Researcher: The target is phosphopantetheine adenylyltransferase from Bacteroidales.

Target sequence: MTQVSTNKRTALFPGTFNPFTAGHADIARRGLAIFDELIIGVGINASKPKADAEAVLEPIRRLFAGEPRIRVEAYSGLTVDAARQFGATALLRGVRSAKDYDYERDMADINHQLSGIESVILFSKPELGAISSSVVRELQAYGVDTSAFLPK

Starting minibinder sequence: SSDFDDEIDDVADELADRLFAQSGRSSSPSQRRRVRRALRRLLRRAREFFGDLITDPDELIDFMLSFFMQ

Modeller: Every structure here, and every gain, loss or unchanged result, is a computational estimate rather than a measurement.

Researcher: In the binder, Ser23 on helix 1 grazes target Leu78 and Leu114, while Arg41 on helix 2 forms a salt bridge with target Asp106. Which direction does binding move with p.Ser23Met and p.Arg41His?

Modeller: Downward, in the prediction. Met23 packs against both leucines and His41 hydrogen-bonds to Asp106, but the salt bridge disappears, as does another between binder Arg34 and target Asp109. Losing those charge pairs may outweigh the added packing.

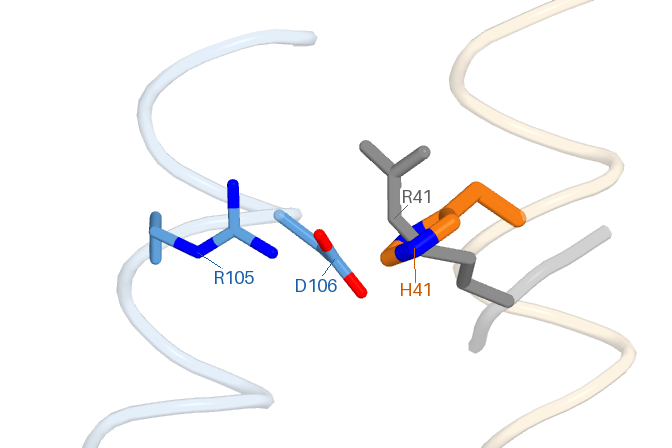
The p.Arg41His change beside target Arg105 and Asp106, with the old side chain gray, the new one orange and target residues blue. Each close-up shows one of several predicted models, with close polar atoms joined by dashes; the description keeps to bonds found in a majority of the models.

Researcher: On binder helix 2, Leu39 rests against target Ile110, and Leu42 against target Tyr103 and Asp106. Do p.Leu39Met and p.Leu42Ile impair binding?

Modeller: No, predicted binding is about the same. Met39 and Ile42 keep the same partners, which suggests that this patch accepts similarly sized hydrophobic side chains. The starting design remains the baseline.

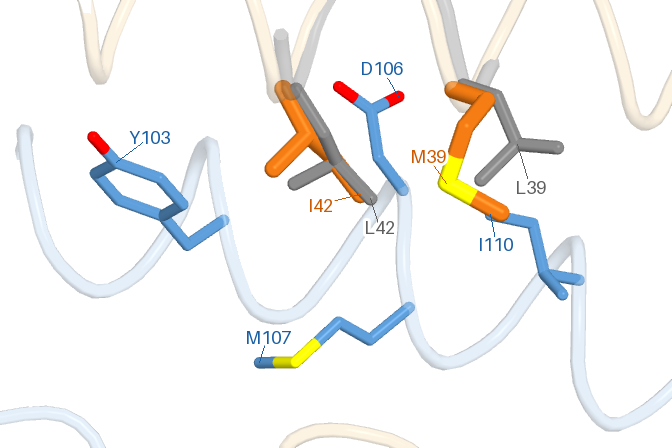
The p.Leu42Ile and p.Leu39Met changes with target Tyr103, Asp106, Met107 and Ile110.

Researcher: Phe68 on binder helix 3 packs against target Met107 and Ile110, and its backbone hydrogen-bonds to Thr79. Binder Met69, in the tail, contacts target Gly77 and Leu78. Could p.Phe68Thr and p.Met69Leu give a tighter hold?

Modeller: No, the modelled hold is far looser. Thr68 shifts to target Tyr103 and Leu69 to Met107, while binder Gln70 trades its backbone bond with target Gly77 for a hydrogen bond to target Ile44. The original pair probably keeps the tail aligned.

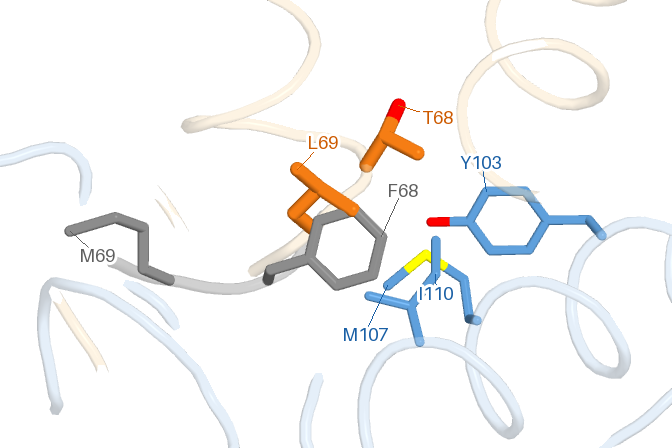
The p.Phe68Thr and p.Met69Leu changes with target Tyr103, Met107 and Ile110, the old binder superimposed on the new pose.

Researcher: Leu19 on binder helix 1 touches target Leu114, and binder Leu42 meets target Tyr103 and Asp106. Do p.Leu19Met and p.Leu42Tyr leave affinity intact?

Modeller: No, predicted affinity drops sharply. The mutant cannot be placed reliably, so its contacts are unknown. Tyrosine may be too bulky where leucine and isoleucine fit, though Met19 could also contribute.

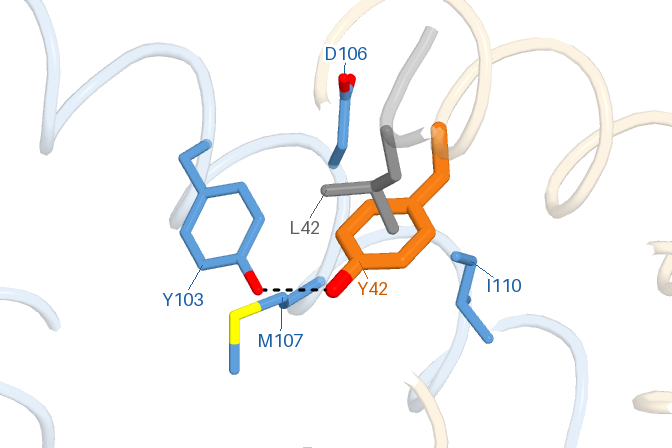
The p.Leu42Tyr change with target Tyr103, Asp106, Met107 and Ile110.

Researcher: Gln22 on binder helix 1 lies against target Leu78, while Ile61 on helix 3 has no lasting target contact. Would a mutant with p.Gln22Glu and p.Ile61Arg be preferred over the baseline?

Modeller: Yes, it is predicted to bind better, and both changes enter the baseline. Glu22 still touches Leu78 and Arg61 finds no steady partner on the target, so the contacts do not explain the gain.

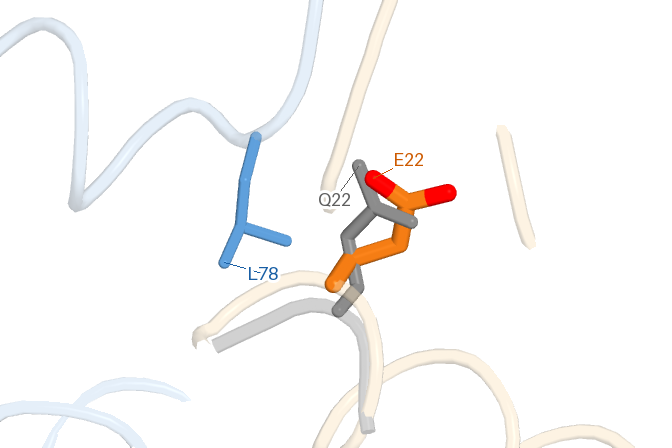
The p.Gln22Glu change beside target Leu78.

Researcher: Binder Glu22 now meets target Leu78, and Phe67 on helix 3 sits against target Tyr103 and Met107. Would p.Glu22Asp with p.Phe67His make a stronger or weaker candidate?

Modeller: Much weaker, by the prediction. Asp22 retains Leu78, but His67 replaces the packing with a hydrogen bond to Tyr103, and binder Phe68 loses target Asn111. A polar ring may suit this hydrophobic patch poorly, although its effect is not isolated.

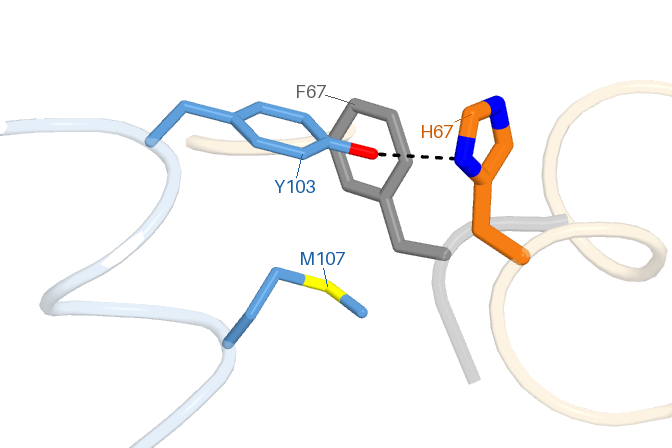
The p.Phe67His change with target Tyr103 and Met107.

Researcher: On binder helix 2, Arg34 pairs with target Asp109 and touches Gln113, while Ala38 tucks against target Asp106 and Ile110. Which way does binding move with p.Arg34Leu and p.Ala38Leu?

Modeller: Computed binding goes down. Leu34 keeps only Gln113, and Leu38 contacts Asp109 and Ile110. A salt bridge is gone and a larger nonpolar group now meets an acidic residue, either of which could be costly.

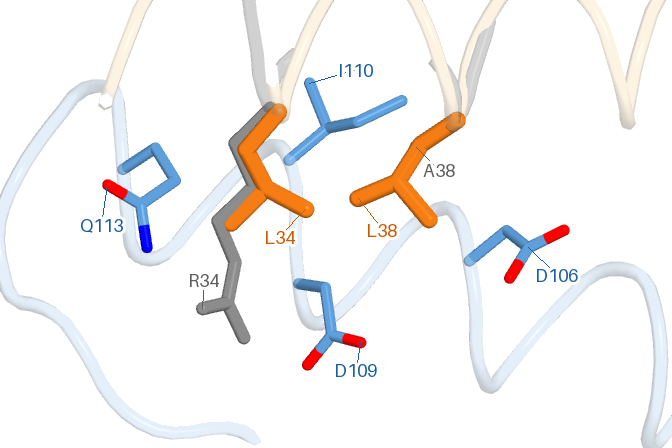
The p.Ala38Leu and p.Arg34Leu changes with target Asp106, Asp109, Ile110 and Gln113.

Researcher: Further along that helix, Arg45 bridges to target Asp106 and lies against Asp102 and Tyr103. The backbone of binder Ala46 hydrogen-bonds to that tyrosine. Do p.Arg45Lys and p.Ala46Leu impair binding?

Modeller: Yes, binding is predicted to suffer. Lys45 preserves the salt bridge and Leu46 packs against Tyr103, but binder Phe67 loses that tyrosine and binder Ala38 loses Asp106. The pair may disturb neighbouring packing despite conserving charge.

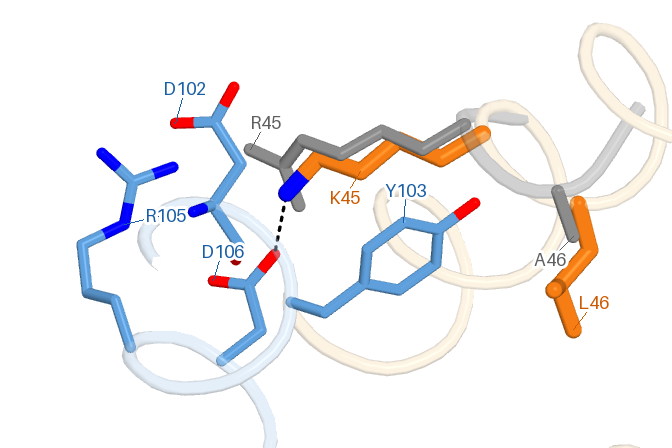
The p.Arg45Lys and p.Ala46Leu changes with target Asp102, Tyr103, Arg105 and Asp106.

Researcher: Binder Ser23 skims target Leu78, Asp81 and Leu114. In the following loop, Arg25 hydrogen-bonds to the backbone of target Leu114 and touches Ser115. Could p.Ser23Ala and p.Arg25Val tighten the hold?

Modeller: No, the expected hold stays similar, and neither change is kept. Ala23 packs against Leu114, which Val25 only brushes. The lost hydrogen bond may be dispensable, or the new packing may offset it.

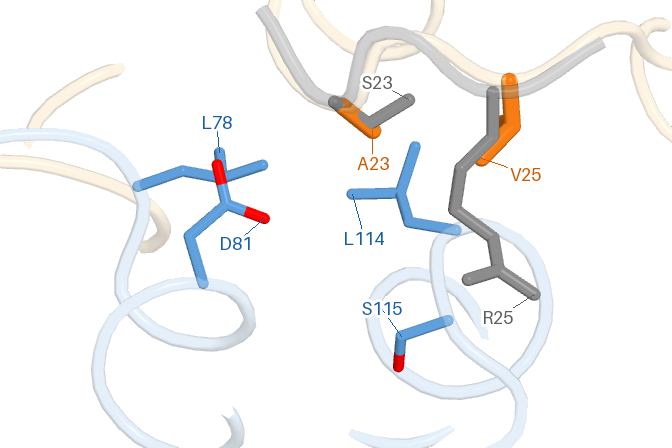
The p.Arg25Val and p.Ser23Ala changes with target Leu78, Asp81, Leu114 and Ser115.

Researcher: Binder Leu39 covers target Ile110, and binder Leu42 contacts target Tyr103, Asp106 and Met107. Is affinity preserved with p.Leu39Asn and p.Leu42Ala?

Modeller: No, computed affinity falls steeply, and no dependable bound arrangement emerges. Since methionine and isoleucine are tolerated here, the likely problem is the loss of hydrophobic bulk from the middle of helix 2.

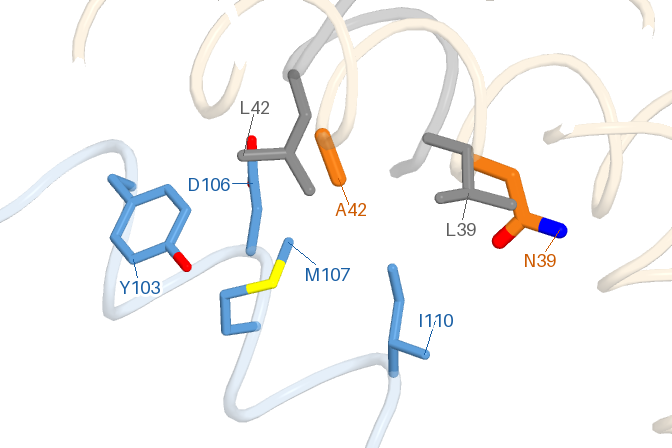
The p.Leu42Ala and p.Leu39Asn changes with target Tyr103, Asp106, Met107 and Ile110.

Researcher: Leu19 and Phe20 on binder helix 1 both press against target Leu114. Would p.Leu19Phe with p.Phe20Val be a stronger or weaker candidate?

Modeller: Far weaker, the prediction suggests, with a placement too uncertain to assign contacts. Both residues remain hydrophobic, so shape probably matters, whether for fitting around Leu114 or for packing the binder's own helices.

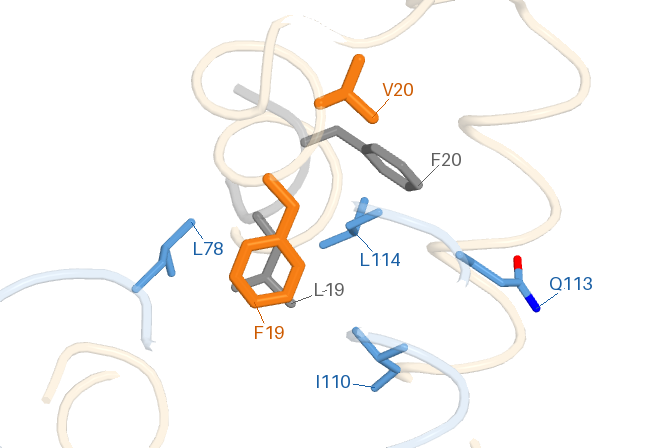
The p.Leu19Phe and p.Phe20Val changes with target Leu78, Ile110, Gln113 and Leu114.

Researcher: With binder Leu19 against target Leu114, and binder Phe67 against target Tyr103 and Met107, where does binding go with p.Leu19Val and p.Phe67Val?

Modeller: A long way down, as modelled, and the mutant has no clear position on the target. The shorter valines may leave both patches underfilled, and their branching near the backbone is less favorable in helices.

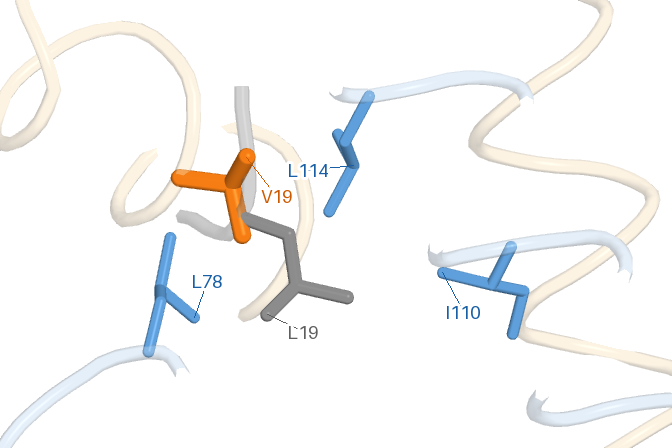
The p.Leu19Val change with target Leu78, Ile110 and Leu114.

Researcher: Binder Glu22 touches target Leu78, while binder Arg41 pairs with target Asp106 close to the like-charged Arg105. Do p.Glu22Gln and p.Arg41Glu impair binding?

Modeller: Yes, severely in the prediction, leaving no trustworthy contacts to read. Gln22 is accommodated in the starting design, so suspicion falls on the charge reversal. Glu41 could be repelled by Asp106 more than it is attracted to Arg105.

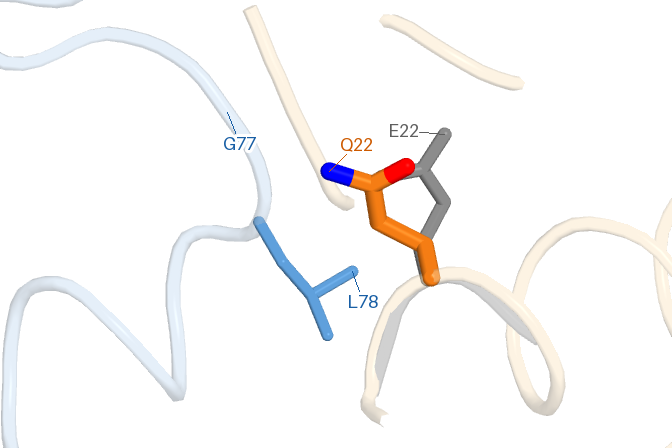
The p.Glu22Gln change with target Gly77 and Leu78.

Researcher: Binder Phe20 contacts target Leu114, and binder Arg45 engages target Asp102, Tyr103 and Asp106. Do p.Phe20Thr and p.Arg45Met leave affinity intact?

Modeller: No, expected affinity drops greatly, and the bound geometry is unresolved. The mutant removes an aromatic ring from a hydrophobic patch and a positive charge from an acidic one. Either loss could be responsible.

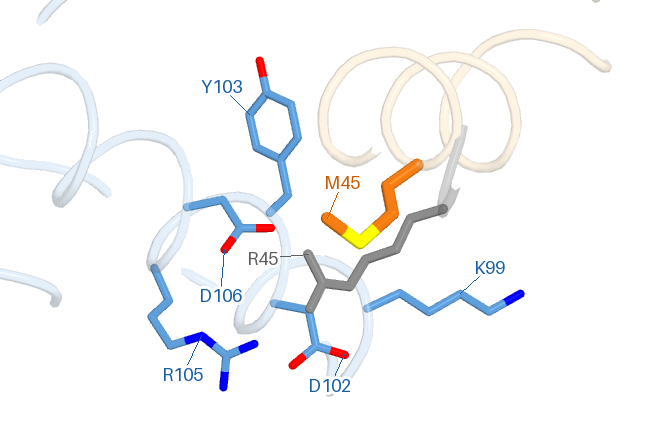
The p.Arg45Met change with target Lys99, Asp102, Tyr103, Arg105 and Asp106.

Researcher: Binder Phe68 nestles against target Met107, Ile110 and Asn111. The binder's terminal Gln70 touches target Gly43 and Tyr75 and shares a backbone hydrogen bond with Gly77. Could p.Phe68Val and p.Gln70Asn give a tighter hold?

Modeller: No, a much looser hold is predicted, without a reliable placement. As with the Thr68 mutant, a small side chain may fail to fill the ring's space, but both mutants carry a second change that could matter.

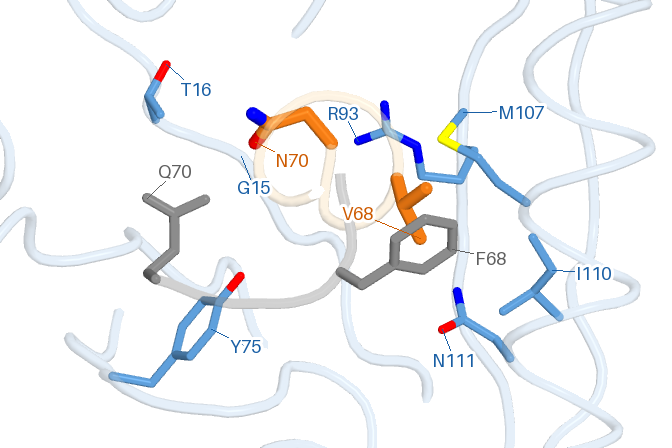
The p.Gln70Asn and p.Phe68Val changes overlaid on the earlier design's pose, with target residues including Tyr75, Met107, Ile110 and Asn111.

Researcher: Binder Arg25 reaches target Ser115 and the Leu114 backbone, while Phe49 on helix 2 makes only glancing contact with target Tyr103. Would p.Arg25Val with p.Phe49Glu be preferred over the baseline?

Modeller: Yes, computed binding improves, and both changes join the baseline. Glu49 forms a salt bridge with target Lys99 and a hydrogen bond to Tyr103, while binder Val25 and Ser23 pack against Leu114. Val25 brings no gain alongside Ala23, which points toward the new polar contacts, though neither change is assessed alone.

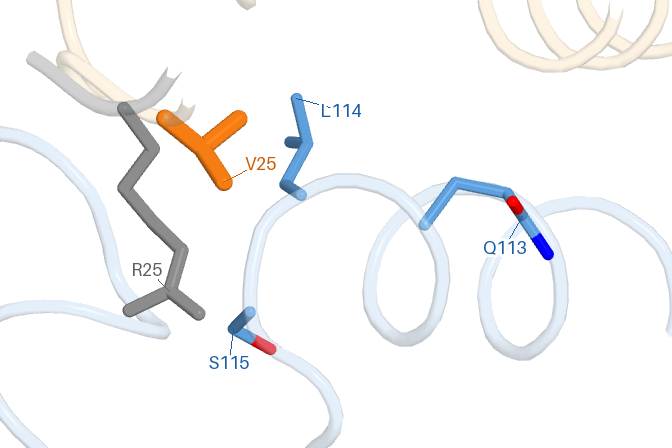
The p.Arg25Val change with target Gln113, Leu114 and Ser115.

Researcher: Binder Arg34 still pairs with target Asp109 and touches Gln113, and binder Phe67 meets target Tyr103 and Met107. Would p.Arg34Pro with p.Phe67Tyr make a stronger or weaker candidate?

Modeller: Weaker, it seems from the prediction. Tyr67 keeps both partners, but Pro34 has no salt bridge and hardly reaches Gln113, and binder Val25 loses target Leu114. The missing charge and proline's tendency to disrupt helices are plausible causes, without ruling out Tyr67.

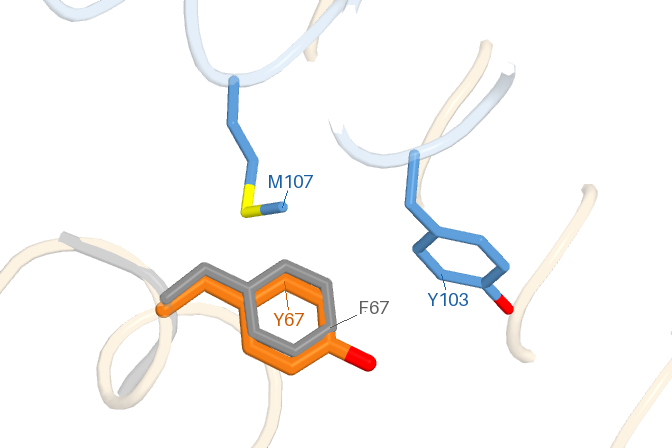
The p.Phe67Tyr change with target Tyr103 and Met107.

Researcher: On binder helix 2, Gln31 lightly contacts target Gln113, and Arg41 bridges to target Asp106. Which direction does binding take with p.Gln31Leu and p.Arg41His?

Modeller: Sharply downward, as computed. Leu31 packs against Gln113, but His41 scarcely reaches Asp106, and binder Ser23 and Val25 lose their packing with target Leu114. Every mutant replacing Arg41 fares worse, which suggests that its salt bridge matters.

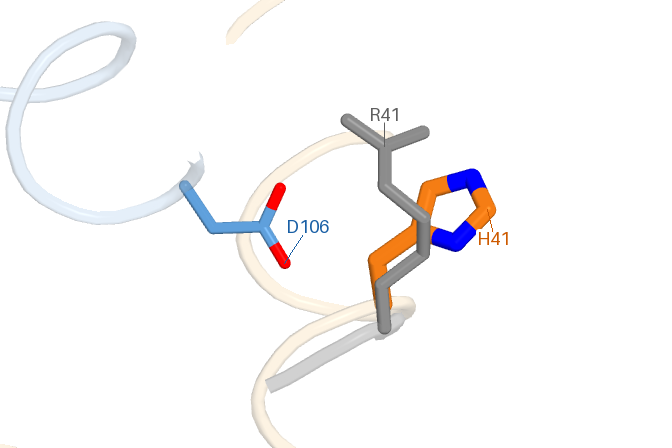
The p.Arg41His change beside target Asp106.

Researcher: Which design is best overall?

Modeller: The one carrying p.Gln22Glu, p.Arg25Val, p.Phe49Glu and p.Ile61Arg. It is predicted to bind better than the start, with a confidently modelled interface.

Final sequence: SSDFDDEIDDVADELADRLFAESGVSSSPSQRRRVRRALRRLLRRAREEFGDLITDPDELRDFMLSFFMQ

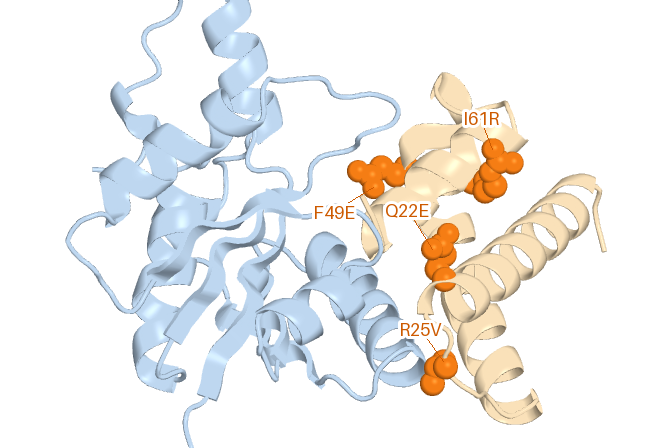
The whole final complex, with the target pale blue, the binder pale orange and side chains that differ from the start as orange spheres.

Researcher: What does this target want from a binder?

Modeller: The predictions favor a closely fitted hydrophobic centre. Binder Leu19 and Phe20 meet target Leu114, medium-sized nonpolar residues at 39 and 42 cover target Ile110 and Tyr103, and binder Phe67 and Phe68 lie against target Met107. Backbone hydrogen bonds tie the binder's end to target Gly77 and Thr79.

Around that centre, they favor complementary charges: binder Arg34 for target Asp109, binder Arg41 and Arg45 for target Asp106, and binder Glu49 for target Lys99. Loop position 25 appears more permissive.

Because the changes come in pairs, each preference is an inference. On that evidence, avoid removing or reversing those charges, shrinking the central hydrophobic residues or making them polar, adding bulk at binder positions 19, 38, 42 or 46, and putting proline into helix 2.